The binder in this study covers a patch of strands, loops and helical turns on a YcbK family protein from Negativicutes. The surface mixes acidic and aromatic side chains with exposed backbone, and the 83-residue minibinder meets it mainly with its second and third helices.

Target sequence: MLSKYFYESELECKGYQRGNGCCNGLPADGMNVELMQKLDALREAVQRPVYVTSGYRCPIHNSKVSYATLSFHTKGMAADIYCDGMTVDELADKAVNIGFRGVERNYDMDYVHVDVRPEQYYFVHLNGADYECDGRGNII

Starting binder: NIIEEGKKKLKEFKKLFEEFKEEYKKRDFSERNKKIFEKALKRMAEALKELVEYIKKGDEKSIKKIMKKIKYIIEQLRYIIYQ

The predicted pose of the binder on its target:
């Protein structure tokens, strides 16, 4: 297991298993330690499974699912997550409280993106656009 | 010029839209992902109609904005297919 609550398979690049023609591995240096510690802390705070829709994305896989060439997913520093029985806002509020410095409330896709970027940045994704927000999801 | 870019992208986006509809039919999505994919397809169809109208009006600002929105929807559809 990568951490107390998460297996390698939950964080691995999905490229091979999805037929994207790349890989199903982890970064050479492994997943970021702070990311994994905070994911475990979040899992304990919500007292229910935290599902990972995307963890590490190798550059090839990232190019197939995102127009952004630089992504914290490609550094093993990000995860897209959801919890059954919790809204995006409920889960994102918990993630902010845990101390994730990058938090995206993706209302279009019904997930929360969390990352451990150096400088805090919160935003929402709604109707095909990104808007910077405060720690409660209020657009600023 | 942005109007000619919009016309070129409209053709490309319409082709992708048909491909995404075929992906929807052949893939065995979870119930959660099926609902999200259907909603994204609906948003893409609406955005494509808007792009056509903005091109007819020569509304360059709106053409730029709606093309960016369509690109995000394409990312969402690809995310569901490949994640």
């Amino acid at each position: 297991m990568l951490s107390k609550y998460f297996y390698e398979s939950e964080l691995e690049c999905k490229g091979y298993q999805r037929g994207n023609g790349c890989c199903n591995g982890l970064p050479a240096d492994g997943m970021n330690v702070e990311l994994m510690q905070k994911l475990d802390a979040l899992r304990e705070a919500v007292q229910r499974p935290v599902y990972v829709t995307s963890g590490y994305r190798c550059p090839i896989h990232n190019s197939k699912v995102s127009y952004a060439t630089l992504s914290f997913h490609t550094k093993g520093m990000a995860a897209d997550i959801y919890c059954d029985g919790m809204t995006v806002d409920e889960l994102a509020d918990k993630a902010v409280n845990i101390g994730f410095r990058g938090v995206e409330r993706n209302y279009d896709m019904d997930y929360v993106h969390v990352d451990v970027r150096p400088e805090q940045y919160y935003f929402v994704h709604l109707n095909g656009a990104d808007y910077e927000c405060d720690g409660r999801g209020n657009i600023i | 010029n942005i109007i000619e870019e919009g016309k070129k992208k409209l053709k490309e986006f319409k082709k992708l839209f048909e491909e995404f509809k075929e992906e929807y039919k052949k893939r065995d999505f979870s119930e959660r992902n099926k609902k999200i994919f259907e909603k994204a397809l609906k948003r893409m169809a609406e955005a494509l109609k808007e792009l056509v109208e903005y091109i007819k009006k020569g509304d360059e600002k709106s053409i730029k904005k709606i093309m960016k929105k369509i690109k995000y929807i394409i990312e969402q559809l690809r995310y569901i297919i490949y994640q």

All structures and outcomes here are computed, so every statement about binding is a prediction from a modeled interface, not a measurement. Each variant changes the binder and is compared with the parent, the best design up to that point.

## Glycine at 71

What does p.Lys71Gly do in helix 3? Predicted affinity falls. The binder's lysine rests against target Tyr67, which glycine only grazes, and binder Arg43 also loses its packing against target Asp108. Glycine probably costs both contact surface and helix stability.

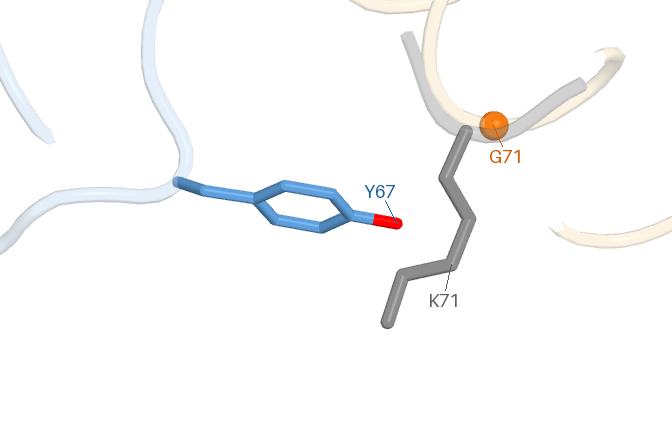
The p.Lys71Gly change beside target Tyr67, with the old side chain in gray, the new one in orange and target residues in blue. Only one of the repeated predictions is pictured each time, with dashes for its possible hydrogen bonds; only those that persist from model to model count as bonds in the text.

## Leucine at 74

How does p.Ile74Leu, a swap between isomers, fare? It is predicted to be severely damaging, and the binder cannot be placed reliably. Its original isoleucine only brushes target Tyr67, so the contacts offer little explanation.

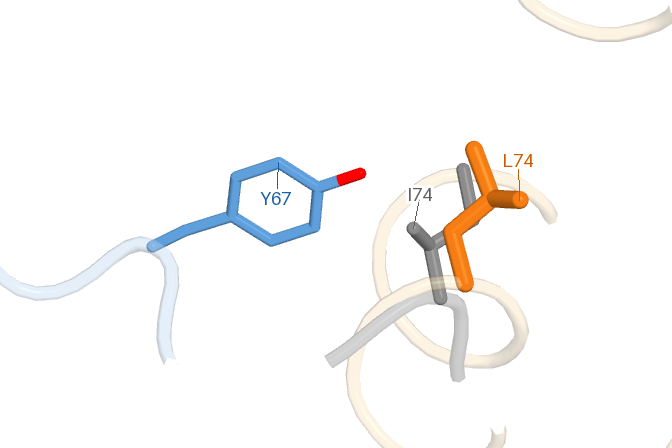
The p.Ile74Leu change near target Tyr67.

## Tryptophan at 43

What happens with p.Arg43Trp in helix 2? Predicted binding is reduced. Tryptophan still lies against target Asp108 and reaches Asn127 and Gly128, but arginine's salt bridge to Asp108 is gone, as is binder Gln76's hydrogen bond to it. Extra surface seems a poor trade for pairing with this carboxylate.

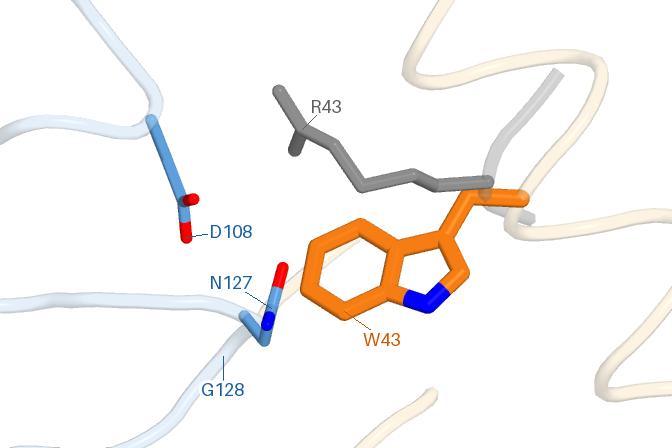
The p.Arg43Trp change with target Asp108, Asn127 and Gly128.

## Tyrosine at 32

What comes of p.Arg32Tyr? Predicted affinity falls sharply, with no trustworthy model of the complex. From helix 2, the parent's arginine leans on target Tyr82 and hydrogen-bonds to the backbone of target Asp110. A stiff ring may be unable to do both jobs.

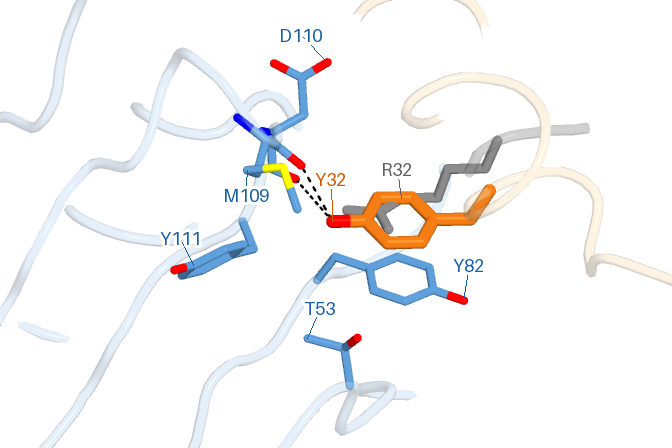
The p.Arg32Tyr change with target Tyr82, Met109 and Asp110.

## Histidine at 76

How does helix 3 take p.Gln76His? The change is predicted to be damaging. The binder's glutamine hydrogen-bonds to target Asp108 and His125 and touches Met109. Histidine keeps the His125 bond and Met109 contact but merely presses against Asp108, suggesting that a ring suits this polar spot less well.

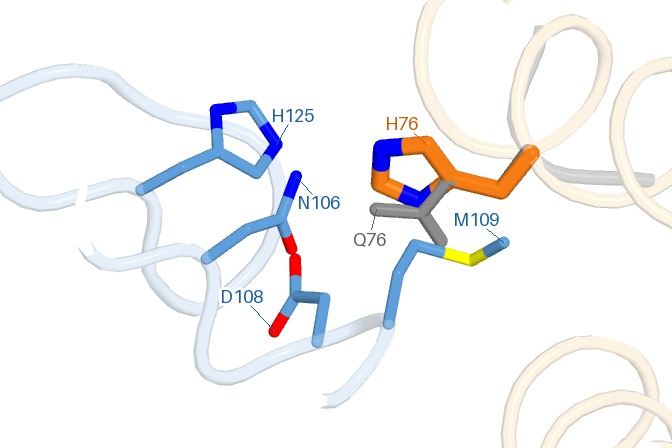
The p.Gln76His change with target Asp108, Met109 and His125.

## Leucine at 79

What follows from p.Tyr79Leu? Predicted affinity falls. The helix 3 tyrosine hydrogen-bonds to target Thr53 and Asp80 while nestling against Ser54, Met109 and Tyr111. Leucine, shorter and without a hydroxyl, meets target Arg57 and Val65 instead.

Binder Gln83 also loses its hydrogen bonds to target Thr53, Ser54 and His61. New contacts made by binder Glu75 and Arg78 apparently do not compensate.

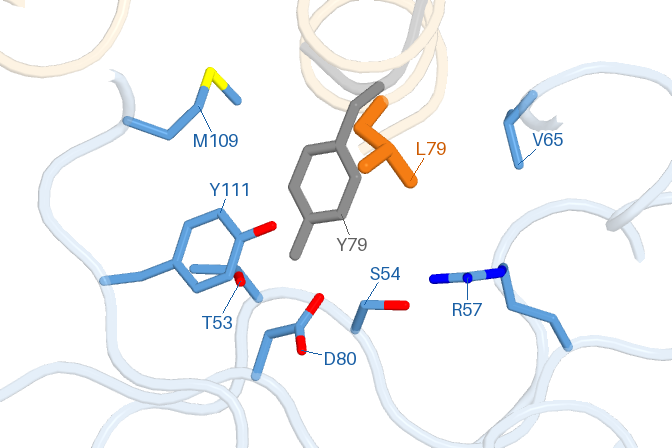
The p.Tyr79Leu change with target Thr53, Arg57, Val65 and Asp80.

## Histidine at 75, asparagine at 79

What about p.Glu75His/p.Tyr79Asn? Predicted binding is greatly reduced, and the binder's placement becomes uncertain. The pair replaces both the tyrosine that reaches target Thr53 and Asp80 and the helix 3 glutamate that hydrogen-bonds to target Tyr67's backbone. Either loss could be responsible.

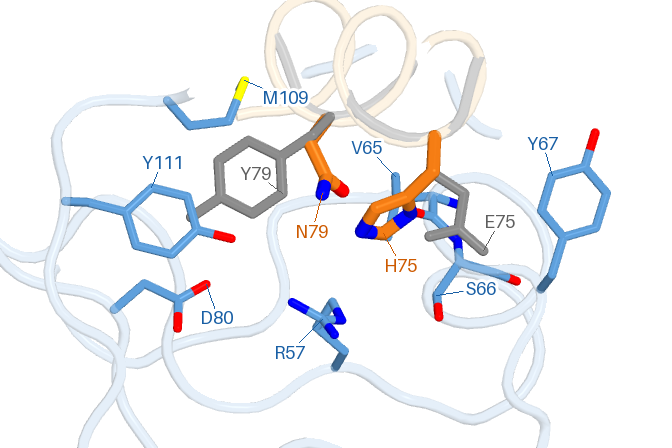
The p.Glu75His/p.Tyr79Asn variant laid onto the parent's pose, with target Ser66, Tyr67 and Asp80.

## Aspartate at 75

How does p.Glu75Asp compare, with the same charge on a shorter chain? Predicted affinity falls steeply. Aspartate still touches target Tyr67 but loses the backbone hydrogen bond and the contact with Ser66. Target His125 also switches hydrogen-bond partners, from binder Gln76 to Tyr72. Charge alone seems insufficient without the reach to meet this loop.

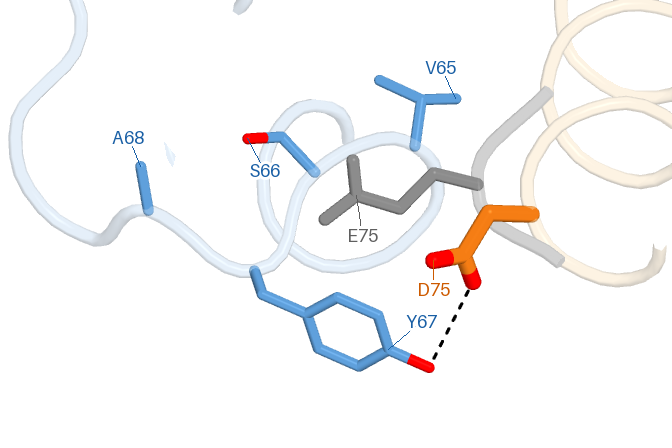
The p.Glu75Asp change with target Ser66 and Tyr67.

## Tyrosine at 43, methionine at 75

What is the effect of p.Arg43Tyr/p.Glu75Met? The pair is predicted to be damaging. Binder Tyr43 finds no lasting contact, giving up the salt bridge to target Asp108. Binder Met75 lies along target Val65, Ser66 and Tyr67 but lacks glutamate's backbone bond, and binder Gln83 loses its bond to target Thr53. The cost cannot be divided between the changes.

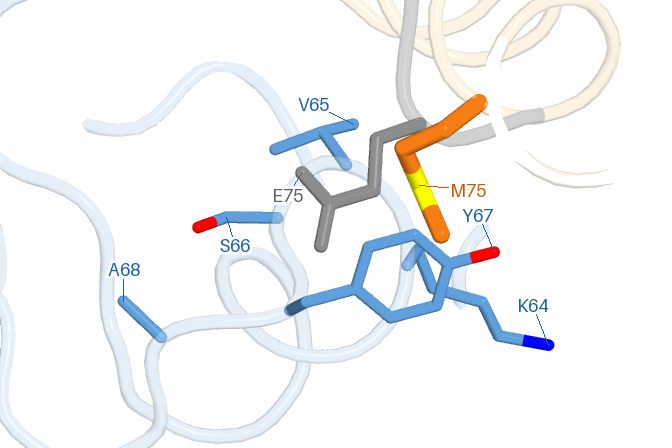
The p.Glu75Met change with target Val65, Ser66 and Tyr67.

## Arginine at 72

What does p.Tyr72Arg do in helix 3? Predicted affinity rises, and this variant becomes the parent. Like tyrosine, arginine lies against target His125 and Gly128, but it adds a salt bridge to Asp130. Its long stem appears to preserve the packing while delivering a positive charge to an acidic neighbor.

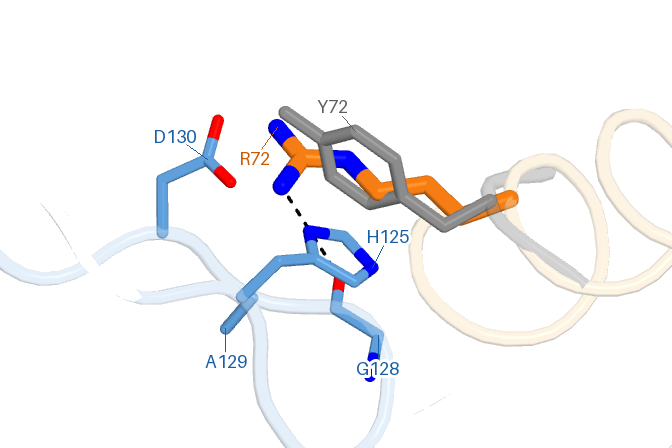
The p.Tyr72Arg change with target His125, Gly128 and Asp130.

## Leucine at 76

How does the new parent respond to p.Gln76Leu? Predicted binding is strongly reduced. Leucine touches target Asp108 and Met109 but cannot hydrogen-bond to Asp108 or His125. A nonpolar group crowding a carboxylate is a plausible cost, and a new salt bridge from binder Arg72 to target Glu104 does not offset the loss.

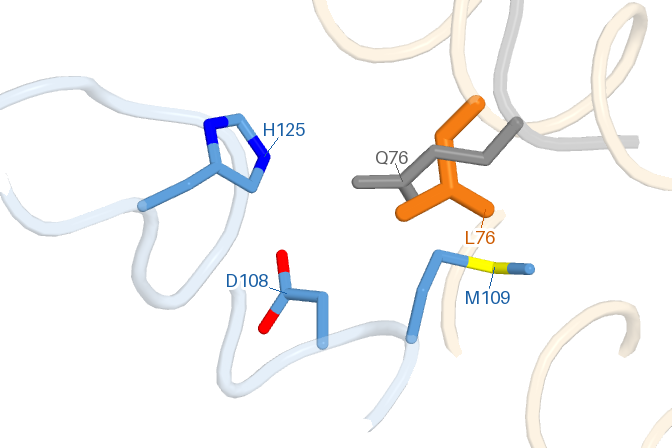
The p.Gln76Leu change with target Asp108, Met109 and His125.

## Glutamine at 72

Where does p.Arg72Gln lead? It is predicted to be highly damaging. Shorter and neutral, glutamine retains contact with target Gly128 but loses His125 and the Asp130 salt bridge. Binder Arg43 also stops packing against target Asp108. Alongside the tyrosine comparison, this suggests that both size and charge count at position 72.

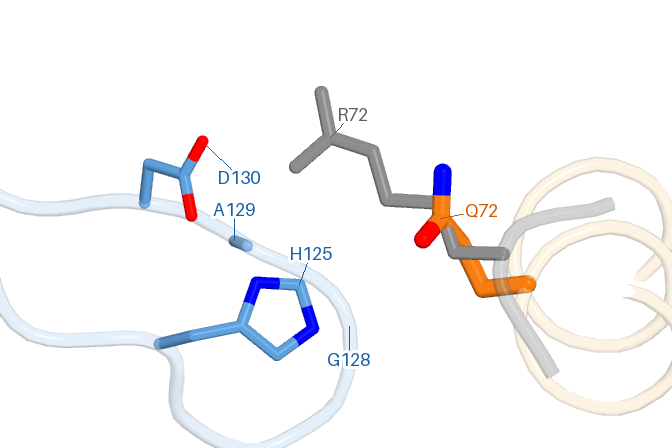
The p.Arg72Gln change with target His125, Gly128 and Asp130.

## Threonine at 81

What happens with p.Ile81Thr, near the end of helix 3? Predicted affinity falls. The isoleucine's backbone hydrogen-bonds to target Arg18, whereas threonine is only in glancing contact. Since the backbone atoms are the same, the side chain presumably acts indirectly, perhaps by shaping the helix end.

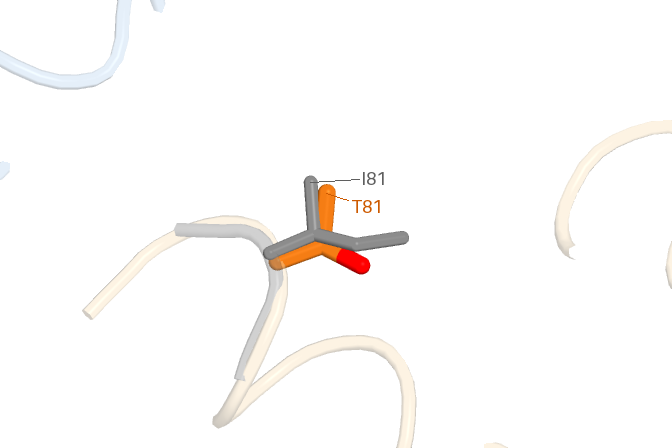
The p.Ile81Thr change, with no target residue close enough to be drawn.

## Methionine at 74

How does p.Ile74Met fare? Predicted binding is reduced, even though binder Arg78 gains a hydrogen bond to target Tyr67 and binder Gln76 settles against target Asp108. Methionine, like isoleucine, only skims Tyr67. The contacts do not explain this loss or the one with leucine; isoleucine's shape may matter within the binder itself.

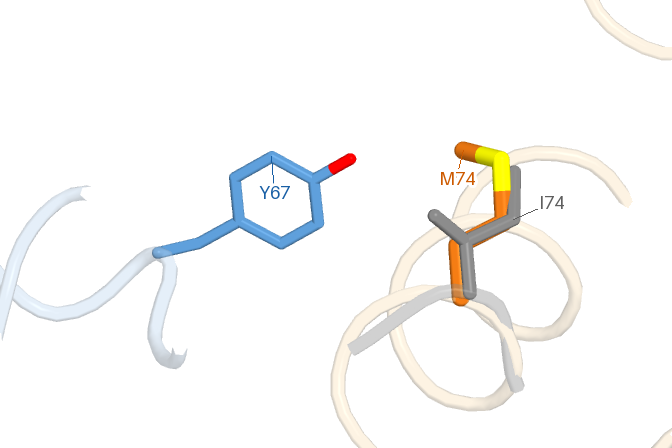
The p.Ile74Met change near target Tyr67.

## Methionine at 71, phenylalanine at 79

What results from p.Lys71Met/p.Tyr79Phe? Predicted affinity falls drastically, and no dependable binding arrangement emerges. Phenylalanine lacks the hydroxyl that bonds to target Thr53 and Asp80, while methionine removes the charge beside target Tyr67. The hydroxyl is a natural suspect, but neither change is tested alone.

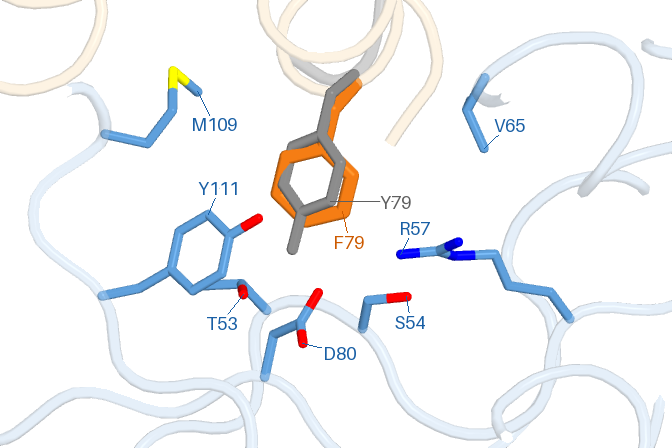
The p.Tyr79Phe change with target Thr53, Asp80, Met109 and Tyr111.

## Arginine at 35, leucine at 36

What does p.Lys35Arg/p.Ile36Leu do in helix 2? The pair is predicted to be advantageous, and both changes carry forward. Leucine extends isoleucine's contact with target Met109 to Asp110, and binder Lys39 gains a hydrogen bond to target Tyr107's backbone. Binder Arg35, like the lysine before it, has no persistent target partner here. The helix may sit more snugly against this loop, though neither change can be credited separately.

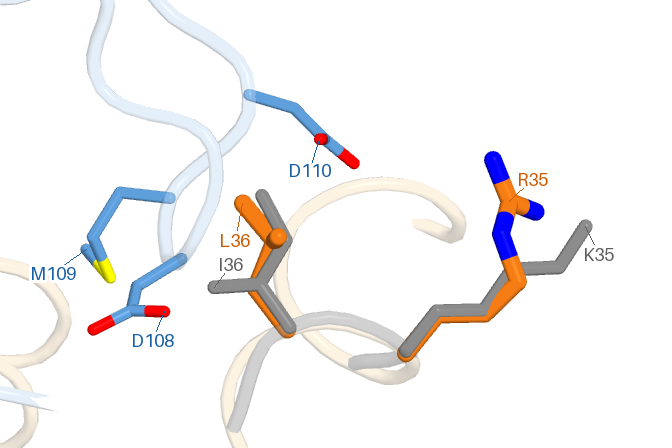
The p.Lys35Arg/p.Ile36Leu changes with target Asp108, Met109 and Asp110.

## Arginine at 69

What comes of p.Lys69Arg in helix 3? It is predicted to be tolerated, with binding essentially unchanged, so the parent stays. The binder's lysine rests on target Asn127, while arginine only brushes Asn127 and Gly128. Binder Tyr82 gains contact with target Arg18, to no evident net benefit.

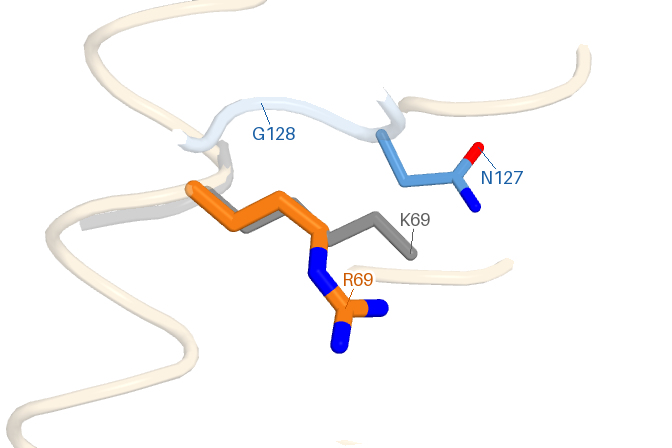
The p.Lys69Arg change with target Asn127 and Gly128.

## Aspartate at 76

How does p.Gln76Asp compare with the parent? Predicted binding is improved, and the change is kept. Aspartate retains the contact with target Met109, but gives up glutamine's hydrogen bonds to Asp108 and His125 and puts a negative charge near Asp108.

These contacts do not explain the gain. Taken with the histidine and leucine results, it may mean that a compact polar side chain matters more here than any particular hydrogen bond.

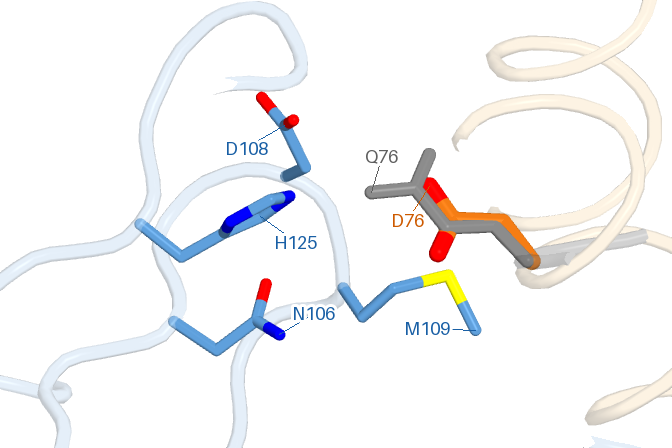
The p.Gln76Asp change with target Asp108, Met109 and His125.

## What the target wants

The best design overall is p.Lys35Arg/p.Ile36Leu/p.Tyr72Arg/p.Gln76Asp. Its interface is modeled with confidence, and its predicted binding is greatly improved over the start.

Final binder: NIIEEGKKKLKEFKKLFEEFKEEYKKRDFSERNKRLFEKALKRMAEALKELVEYIKKGDEKSIKKIMKKIKRIIEDLRYIIYQ

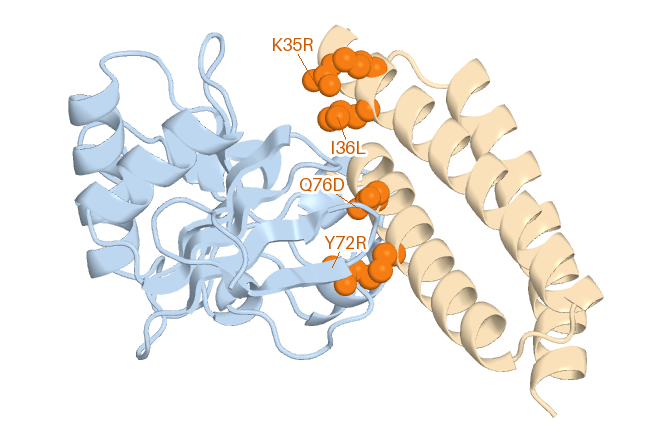
The final complex, with the target in pale blue, the binder in pale orange and side chains that differ from the start as orange spheres.

The predictions favor long, positive side chains facing the target's acidic residues. Binder Arg43 pairs with target Asp108, Arg72 with target Asp130 and, in the final model, Arg35 with target Asp110. Binder Arg32 and Lys39 hydrogen-bond to the backbone of the target loop spanning Tyr107 to Asp110. On that loop, target Met109 offers a nonpolar surface for binder Leu36 and Ile80.

Along helix 3, the models favor tyrosine at 79, with its ring against target Met109 and Tyr111 and its hydroxyl toward Thr53 and Asp80. They prefer glutamate at 75 to reach target Tyr67's backbone, lysine at 71 to rest against that residue, and a small polar side chain at 76, with aspartate the best tried. Binder Gln83 finishes the interface by bonding to target Thr53, Ser54 and His61, though it is never varied.

The predictions argue against aromatic replacements for the binder's arginines at 32 and 43, shorter side chains at 71, 72, 75 and 79, and leucine or histidine at 76. They also favor keeping binder Ile74 and Ile81, whose side chains seem to matter despite having little direct contact with the target.